The target is large ribosomal subunit protein uL13 from the Parcubacteria group.

Target sequence: MTMARIIHTIDAADKIAGRLASQIAVLLQGKHKPSYQPNIDGGDAVHIENAGKMRFSGKKLEKKVYHRFTGYPGGIRTTRLSELFENRPEHVLRMMVQNMLPKNKLRNGMLKRLSFVKDKK

Starting nanobody, numbered sequentially along the chain: QVQLQESGGGLVQAGGSLRLSCAAAGRTSSIFAVGWFRQAPGKEREFVGTMFSDIKFTYYADSVKGRFIISRDNAKNTVYLQMNSLKPEDTAVYYCAATTGPYLREEGYKYWGQGTQVTVSS

The two are predicted to dock like this:
């Protein structure tokens, strides 16, 4: 079988979150591989360290606001990126990656291969 | 706007080693990935390997895996291709290329160097 998945451990400290999310999306999809085919889930797994130490470009941390339908039925809330990042940095990165993946049947499998190391500090 | 210049090509005996350099200039902070490609006479250009600009990730074509190593010197804005255990089949013009987005197929690399010749004699 030529579809062996490898695990990429990436330190998120001092990385710009948007670029990092794009890089993670490439790895989860397998777009770095010449054998990539959009209908085959041949991507890799990604483990992220230090998600809380990411940086954001420009003034996004101060200015970005999410109008969230909560990701669940029934609610519209406004949340500042700064608040969400302070409380749930892993969720912020996961959301960003999710929004960069193709909306197809393979998406959930790709997201399951994104994990976070639980050692905070 | 990114400019790339390869150097370090030349003639080398089979089994030998050679290091290519890819110097980047211009808006280098916009580079998402640097790729190495090669084209032998009469053949289509083929992928050699790629490196992301700001995290430790490299990926290599099967034909060079284990023999070629991509590295970089951020202070010099230079990416290197260390080629070890060279074979006559590695003879080609080698190109470095850069993309500013996440599309890593050959057609997504918008900035290309002019190429450097590598010739491996038996």
């Amino acid at each position: 079988m030529t579809m062996a998945r490898i695990i990429h451990t990436i330190d998120a400290a001092d990385k710009i979150a948007g670029r990092l999310a794009s890089q993670i999306a490439v790895l989860l999809q397998g777009k770095h591989k010449p054998s990539y085919q959009p209908n085959i889930d041949g991507g890799d797994a990604v483990h992220i360290e230090n998600a809380g130490k990411m940086r954001f470009s420009g003034k996004k941390l101060e200015k970005k606001v999410y109008h969230r339908f909560t990701g669940y039925p029934g609610g519209i809330r406004t949340t500042r990126l700064s608040e969400l990042f302070e409380n749930r940095p892993e969720h912020v990165l996961r959301m960003m990656v999710q929004n960069m993946l193709p909306k197809n049947k393979l998406r959930n499998g790709m997201l399951k291969r994104l994990s976070f190391v639980k050692d905070k500090k | 706007q990114v400019q790339l210049q390869e150097s370090g090509g030349g003639l080398v005996q089979a089994g030998g080693s050679l290091r290519l350099s890819c110097a980047a200039a211009g808006r280098t902070s916009s580079i998402f990935a640097v790729g190495w490609f090669r084209q032998a006479p009469g053949k289509e250009r083929e992928f050699v390997g790629t490196m992301f600009s700001d995290i430790k990730f490299t990926y290599y074509a099967d034909s060079v895996k284990g023999r070629f190593i991509i590295s970089r010197d951020n202070a010099k804005n230079t990416v290197y291709l260390q080629m070890n255990s060279l074979k006559p089949e590695d003879t080609a013009v080698y190109y470095c290329a850069a993309t500013t987005g996440p599309y890593l197929r050959e057609e997504g690399y918008k900035y290309w160097g002019q190429g450097t010749q590598v010739t491996v004699s038996s």

All structures and binding outcomes here are computed predictions, not measurements.

The starting design serves as the reference. In its CDR2, Phe52 rests against target Gln23, Val26 and Leu27, Asp54 forms a salt bridge with target Arg19 and a hydrogen bond to Gln23, and Ile55 meets target Ile10, Lys15 and Gln23. Pro102 in CDR3 grazes target Val26. Does F52W+D54Q+I55H+P102W improve or worsen binding?

Result: It greatly worsens predicted binding, and the reference stays. No reliable bound arrangement emerges. Larger rings may crowd the interface, but no single edit can be blamed.

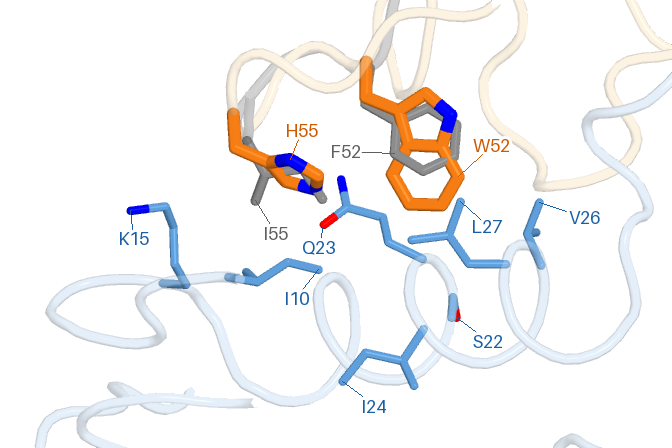
F52W and I55H are overlaid on the reference pose near target Ile10, Lys15, Gln23, Val26 and Leu27, with old side chains gray, new ones orange and target residues blue. The close-ups each come from a single predicted structure, whose polar contacts are dashed; the text follows the consensus of the predictions, so the two can differ.

Consider binder Phe52 alone, lying across target Gln23, Val26 and Leu27. How does F52R alter the interaction?

Result: The predicted interaction is sharply diminished, and the edit is dropped. The binder cannot be placed with confidence, probably because a charged side chain is a poor match for this largely nonpolar stretch of helix.

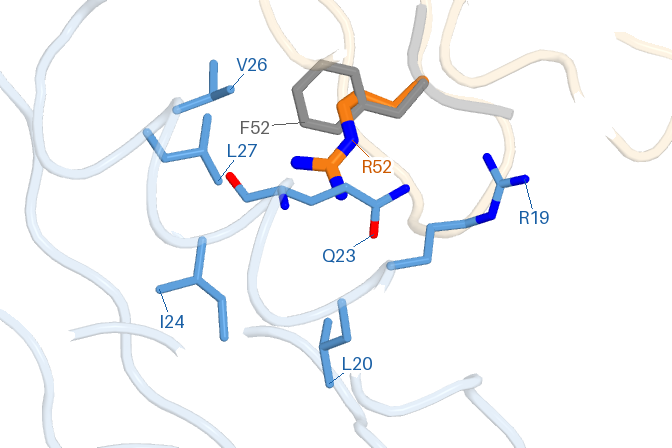
F52R is overlaid on the reference pose beside target Gln23, Val26 and Leu27.

Binder Asp54 pairs with target Arg19 and hydrogen-bonds to Gln23, while Phe57, also in CDR2, contacts target His8, Leu27 and His32. Should D54L+F57A count as a gain-of-binding variant?

Result: Yes, it gains predicted binding and becomes the reference. Leu54 lies against target Lys15, Arg19 and Leu20, and Ala57 keeps only Leu27. Binder Phe52 now reaches target His32, and binder Phe32 and Ser53 add hydrogen bonds to target Gln23, although binder Ser29 loses its backbone bond to target Arg19. Removing a bulky ring may let the loop settle closer, but the two edits are not tested separately.

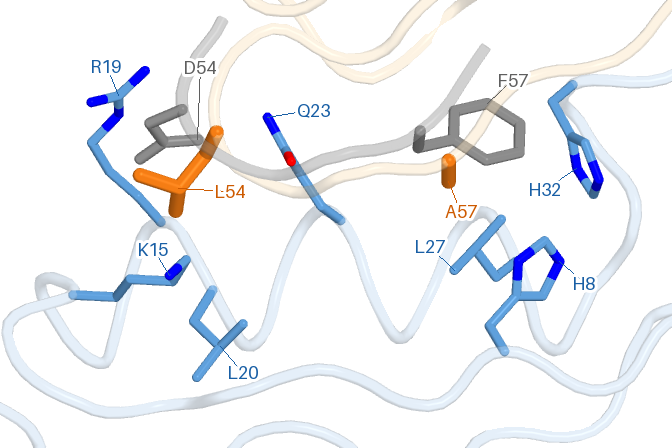
D54L and F57A are shown with target His8, Lys15, Arg19, Leu20, Leu27 and His32.

Further along CDR2, Tyr59 touches target Ile6 and the loop residues His32, Lys33 and Pro34. Does Y59N hurt or help?

Result: It hurts predicted binding, so tyrosine stays. Asn59 still contacts target His32 and Lys33 and hydrogen-bonds to the His32 backbone, but it loses Ile6 and Pro34. The new bond apparently cannot replace the ring's broad coverage.

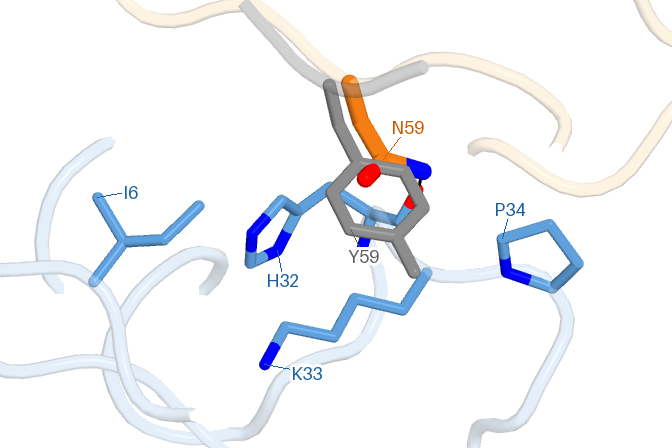
Y59N is shown with target Ile6, His32, Lys33 and Pro34.

Phe32 in CDR1 covers target Ser22, Gln23 and Val26, with a backbone hydrogen bond to Gln23. Thr50 in CDR2 only brushes target His32. Should we expect F32W+T50R to boost binding?

Result: No, expect a steep decline, and the reference holds. Trp32 adds contact with target Arg19 and a hydrogen bond to Ser22, and Arg50 bonds to the target's His32 backbone. However, framework Phe47 loses target Pro34, and binder Ser53 and Ile55 lose hydrogen bonds to target Arg19 and Gln23, respectively. One or both larger side chains may be shifting the binder out of position.

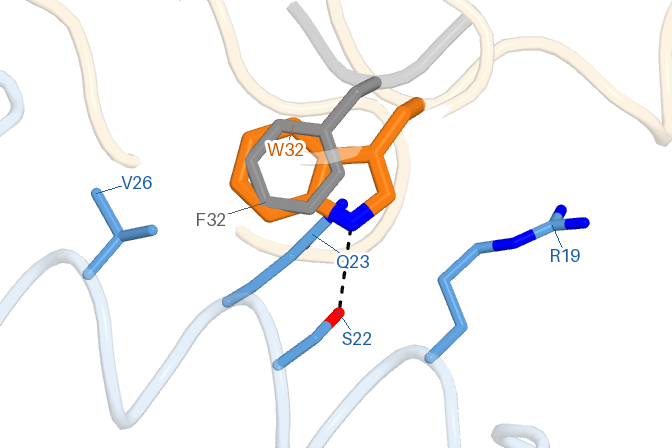
F32W is shown with target Arg19, Ser22, Gln23 and Val26.

Stay with binder Phe32 and its ring against target Ser22, Gln23 and Val26. Can you tell whether F32Q improves or worsens binding?

Result: It worsens modelled binding and is not kept. Gln32 retains the backbone bond to target Gln23 and adds a side-chain bond, but the ring's packing is gone. Binder Ala57 and Arg105 pick up target His8 and Tyr36, which seems too little to compensate.

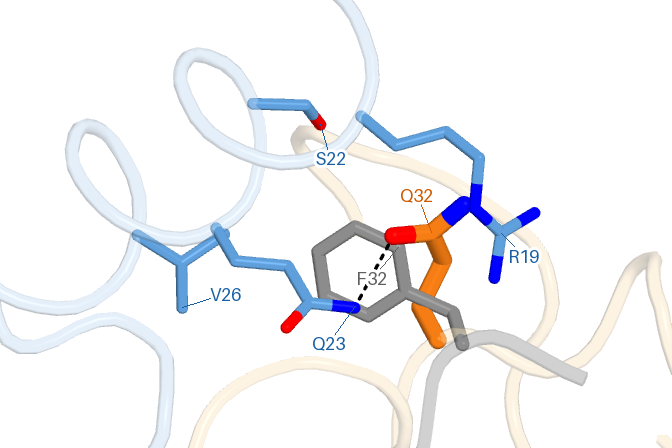
F32Q is shown with target Arg19, Ser22, Gln23 and Val26.

In CDR2, Ser53 hydrogen-bonds to target Arg19 and Gln23. Ile55 nestles among target Ile10, Lys15, Gln23 and Leu27, with a backbone bond to Gln23. What does S53M+I55Y do to the interaction?

Result: The computed interaction is greatly diminished, and neither edit is kept. The variant has no dependable pose. There may be too little room for the added bulk at one or both positions.

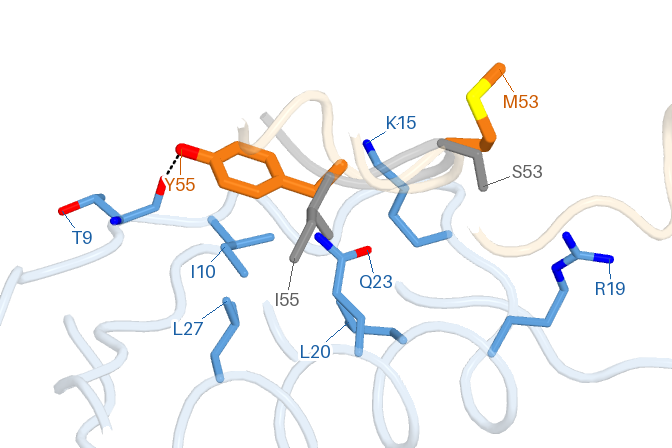
S53M and I55Y are shown with target Ile10, Lys15, Arg19, Gln23 and Leu27.

Binder Leu54 contacts target Lys15, Arg19 and Leu20. Lys56 in CDR2, and Thr99 and Tyr103 in CDR3, make no lasting contact. Does L54D+K56S+T99A+Y103D gain or lose binding?

Result: It gains predicted binding, and all four edits enter the reference. Asp54 restores the salt bridge to target Arg19 and touches Lys15, Ser56 skims target His8 and Thr9, and Ala99 and Asp103 have no consistent partner. Binder Ser29 regains its bond to target Arg19 and binder Ala57 reaches target His8, while hydrogen bonds from binder Phe32, Ser53 and Ile55 to target Gln23 disappear. A more negative binder may suit this lysine- and arginine-bearing site, though no edit can take the credit alone.

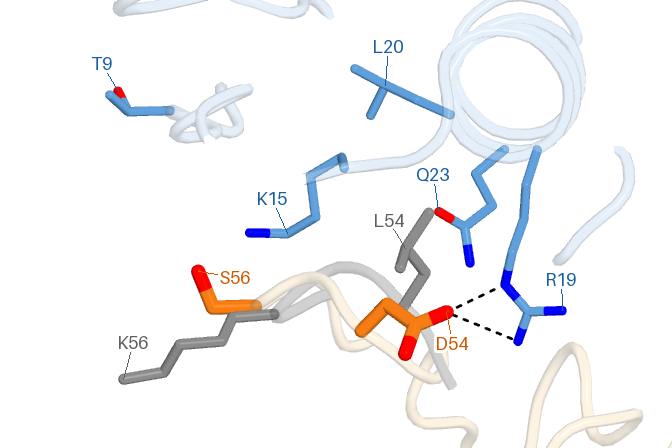
L54D and K56S are shown with target Thr9, Lys15, Arg19, Leu20 and Gln23.

Binder Ser53 now only grazes target Arg19 and Gln23, while binder Tyr59 still spans target Ile6, His32, Lys33 and Pro34. Would you say S53Y+Y59M hurts or helps?

Result: It hurts predicted binding badly, and the reference stands. Tyr53 finds no stable contact, and Met59 loses target Ile6 and Pro34, as asparagine does. Binder Asp54 gains a bond to target Gln23, but binder Ser29 loses its bond to target Arg19. Lost coverage at 59 and bulk at 53 could both contribute.

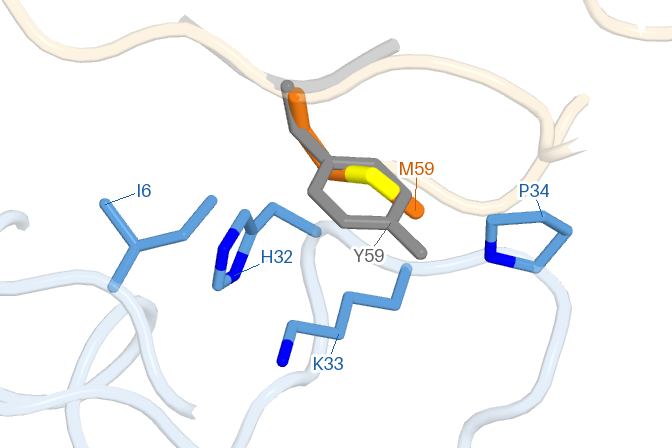
Y59M is shown with target Ile6, His32, Lys33 and Pro34.

Take binder Ser53 by itself, with its light touch on target Arg19 and Gln23. Is S53M likely to boost binding?

Result: No, a decline is predicted, so serine stays. Met53 hardly reaches target Gln23, while binder Asp54 gains packing and a hydrogen bond there. These contacts do not explain the loss, though the loop may prefer a small residue.

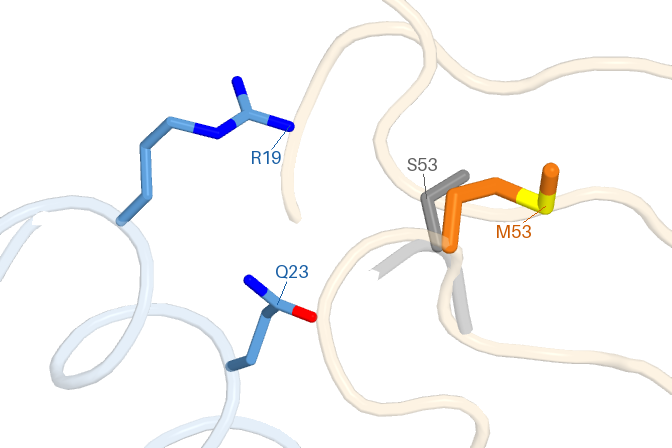
S53M is shown with target Arg19 and Gln23.

Along CDR2, Ser53 brushes target Arg19 and Gln23, Asp54 touches target Lys15 and pairs with Arg19, Thr58 skims target Ile6 and His8, and Tyr59 covers target Ile6 and His32 through Pro34. Does S53E+D54K+T58Y+Y59E improve or worsen binding?

Result: It severely worsens predicted binding and is set aside. No convincing complex emerges. Lys54 may be repelled by target Lys15 and Arg19, and Glu59 gives up the aromatic ring, but their effects cannot be separated from the other edits.

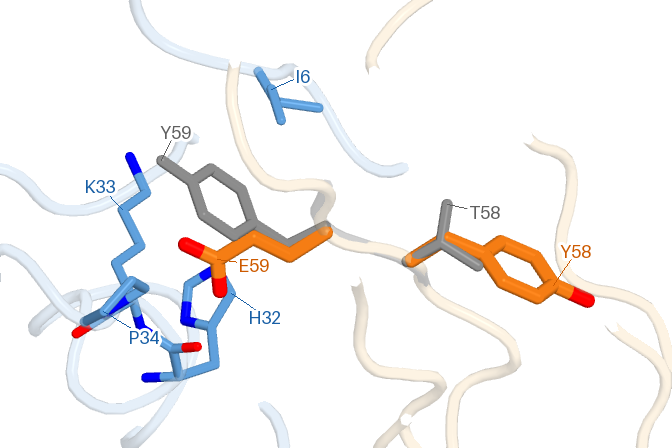
T58Y and Y59E are overlaid on the reference pose near target Ile6, His32, Lys33 and Pro34.

Binder Ser53 and Asp54 still sit by target Arg19, and binder Tyr59 by the target's His32 loop. Pro102 in CDR3 lightly touches target Ser22 and Val26. How does S53H+D54W+Y59L+P102F alter the interaction?

Result: The modelled interaction is much diminished, and the reference is unchanged. The placement is too uncertain to read contacts from. Adding rings near the target helix while removing the salt bridge and the tyrosine plausibly spoils the fit.

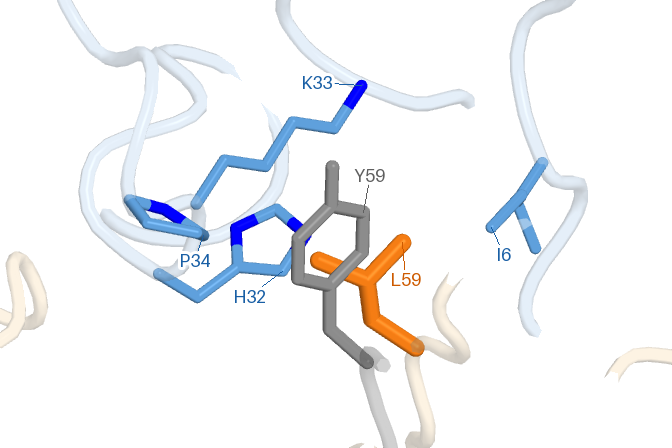
Y59L is shown with target Ile6, His32, Lys33 and Pro34.

Return to binder Thr50, which makes only glancing contact with target His32. Should we expect T50I to gain binding?

Result: Yes, a gain is predicted, and this variant becomes the reference. Ile50 sits against target His32, and binder Ser56 adds a hydrogen bond to the target's Thr9 backbone. The somewhat larger, nonpolar side chain probably fills space that threonine leaves open.

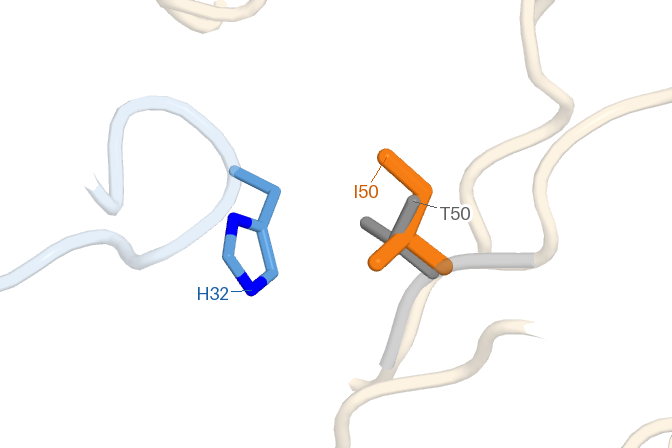
T50I is shown with target His32.

In this reference, binder Asp54 touches target Lys15 and forms its salt bridge with Arg19. Does D54P hurt or help?

Result: Neither. Predicted binding is about the same, so aspartate stays. Pro54 rests against target Lys15 and Arg19, binder Ser53 gains a backbone bond to that arginine, and binder Ser56 loses its bond to target Thr9. The gains seem to offset the losses, suggesting that the salt bridge is replaceable.

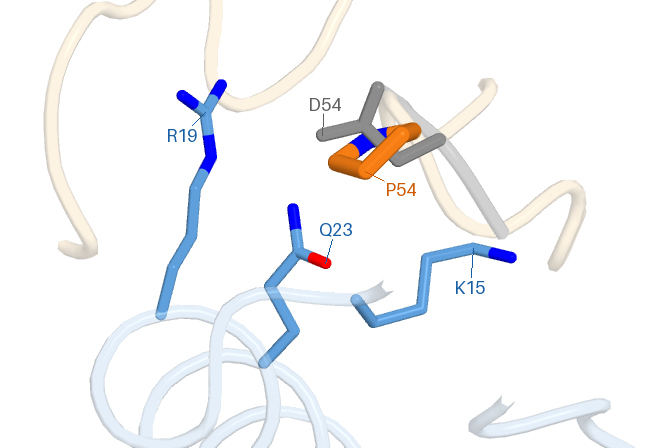
D54P is shown with target Lys15, Arg19 and Gln23.

Binder Phe52 now contacts target His32 as well as Gln23, Val26 and Leu27. In these surroundings, should we expect F52R to boost binding?

Result: No, expect a large decline, and phenylalanine stays. Again there is no trustworthy pose. The changes elsewhere apparently cannot make up for a charge in place of this ring.

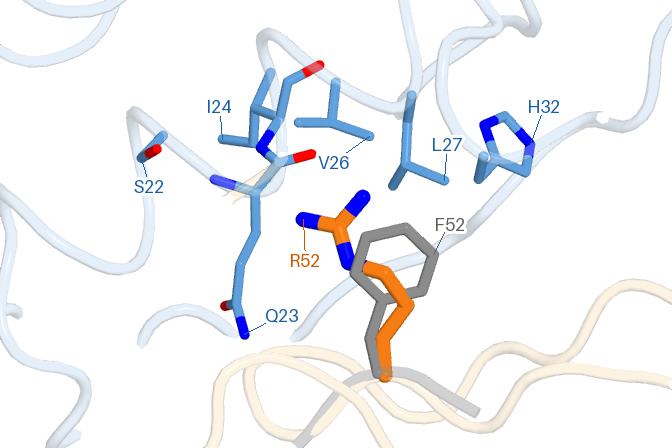
F52R is overlaid on the reference pose beside target Gln23, Val26, Leu27 and His32.

The best design overall carries T50I+K56S+F57A+T99A+Y103D, with position 54 back at its original aspartate. It is predicted to bind far better than the start, and its interface is modelled with confidence.

Final sequence: QVQLQESGGGLVQAGGSLRLSCAAAGRTSSIFAVGWFRQAPGKEREFVGIMFSDISATYYADSVKGRFIISRDNAKNTVYLQMNSLKPEDTAVYYCAAATGPDLREEGYKYWGQGTQVTVSS

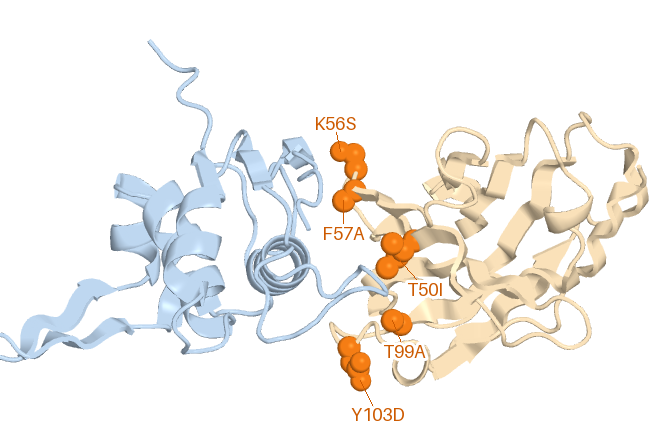
The final complex is shown with the target pale blue, the binder pale orange and the side chains that differ from the start as orange spheres.

So what does this target want from a binder? The predictions favor an interface led by CDR2, with aromatic rings at three binder positions: Phe32 and Phe52 on the target helix around Gln23 and Val26, and Tyr59 across target Ile6 and the loop from His32 to Pro34. They also favor nonpolar isoleucine at binder position 50 against target His32, the only gain traced to a single edit.

Binder position 54, facing target Lys15 and Arg19, is more permissive, since aspartate, leucine and proline all appear in designs that fare well. Small serine is preferred to methionine at 53, and Ile55 is worth keeping against target Ile10 and Gln23, although it is never edited alone. Binder Ser56, Ala57, Ala99 and Asp103 are supported only as parts of combinations.

The predictions argue against arginine at binder position 52, against trading the rings at 32 or 59 for smaller polar side chains even when a hydrogen bond is gained, and against adding several bulky residues to the interface at once.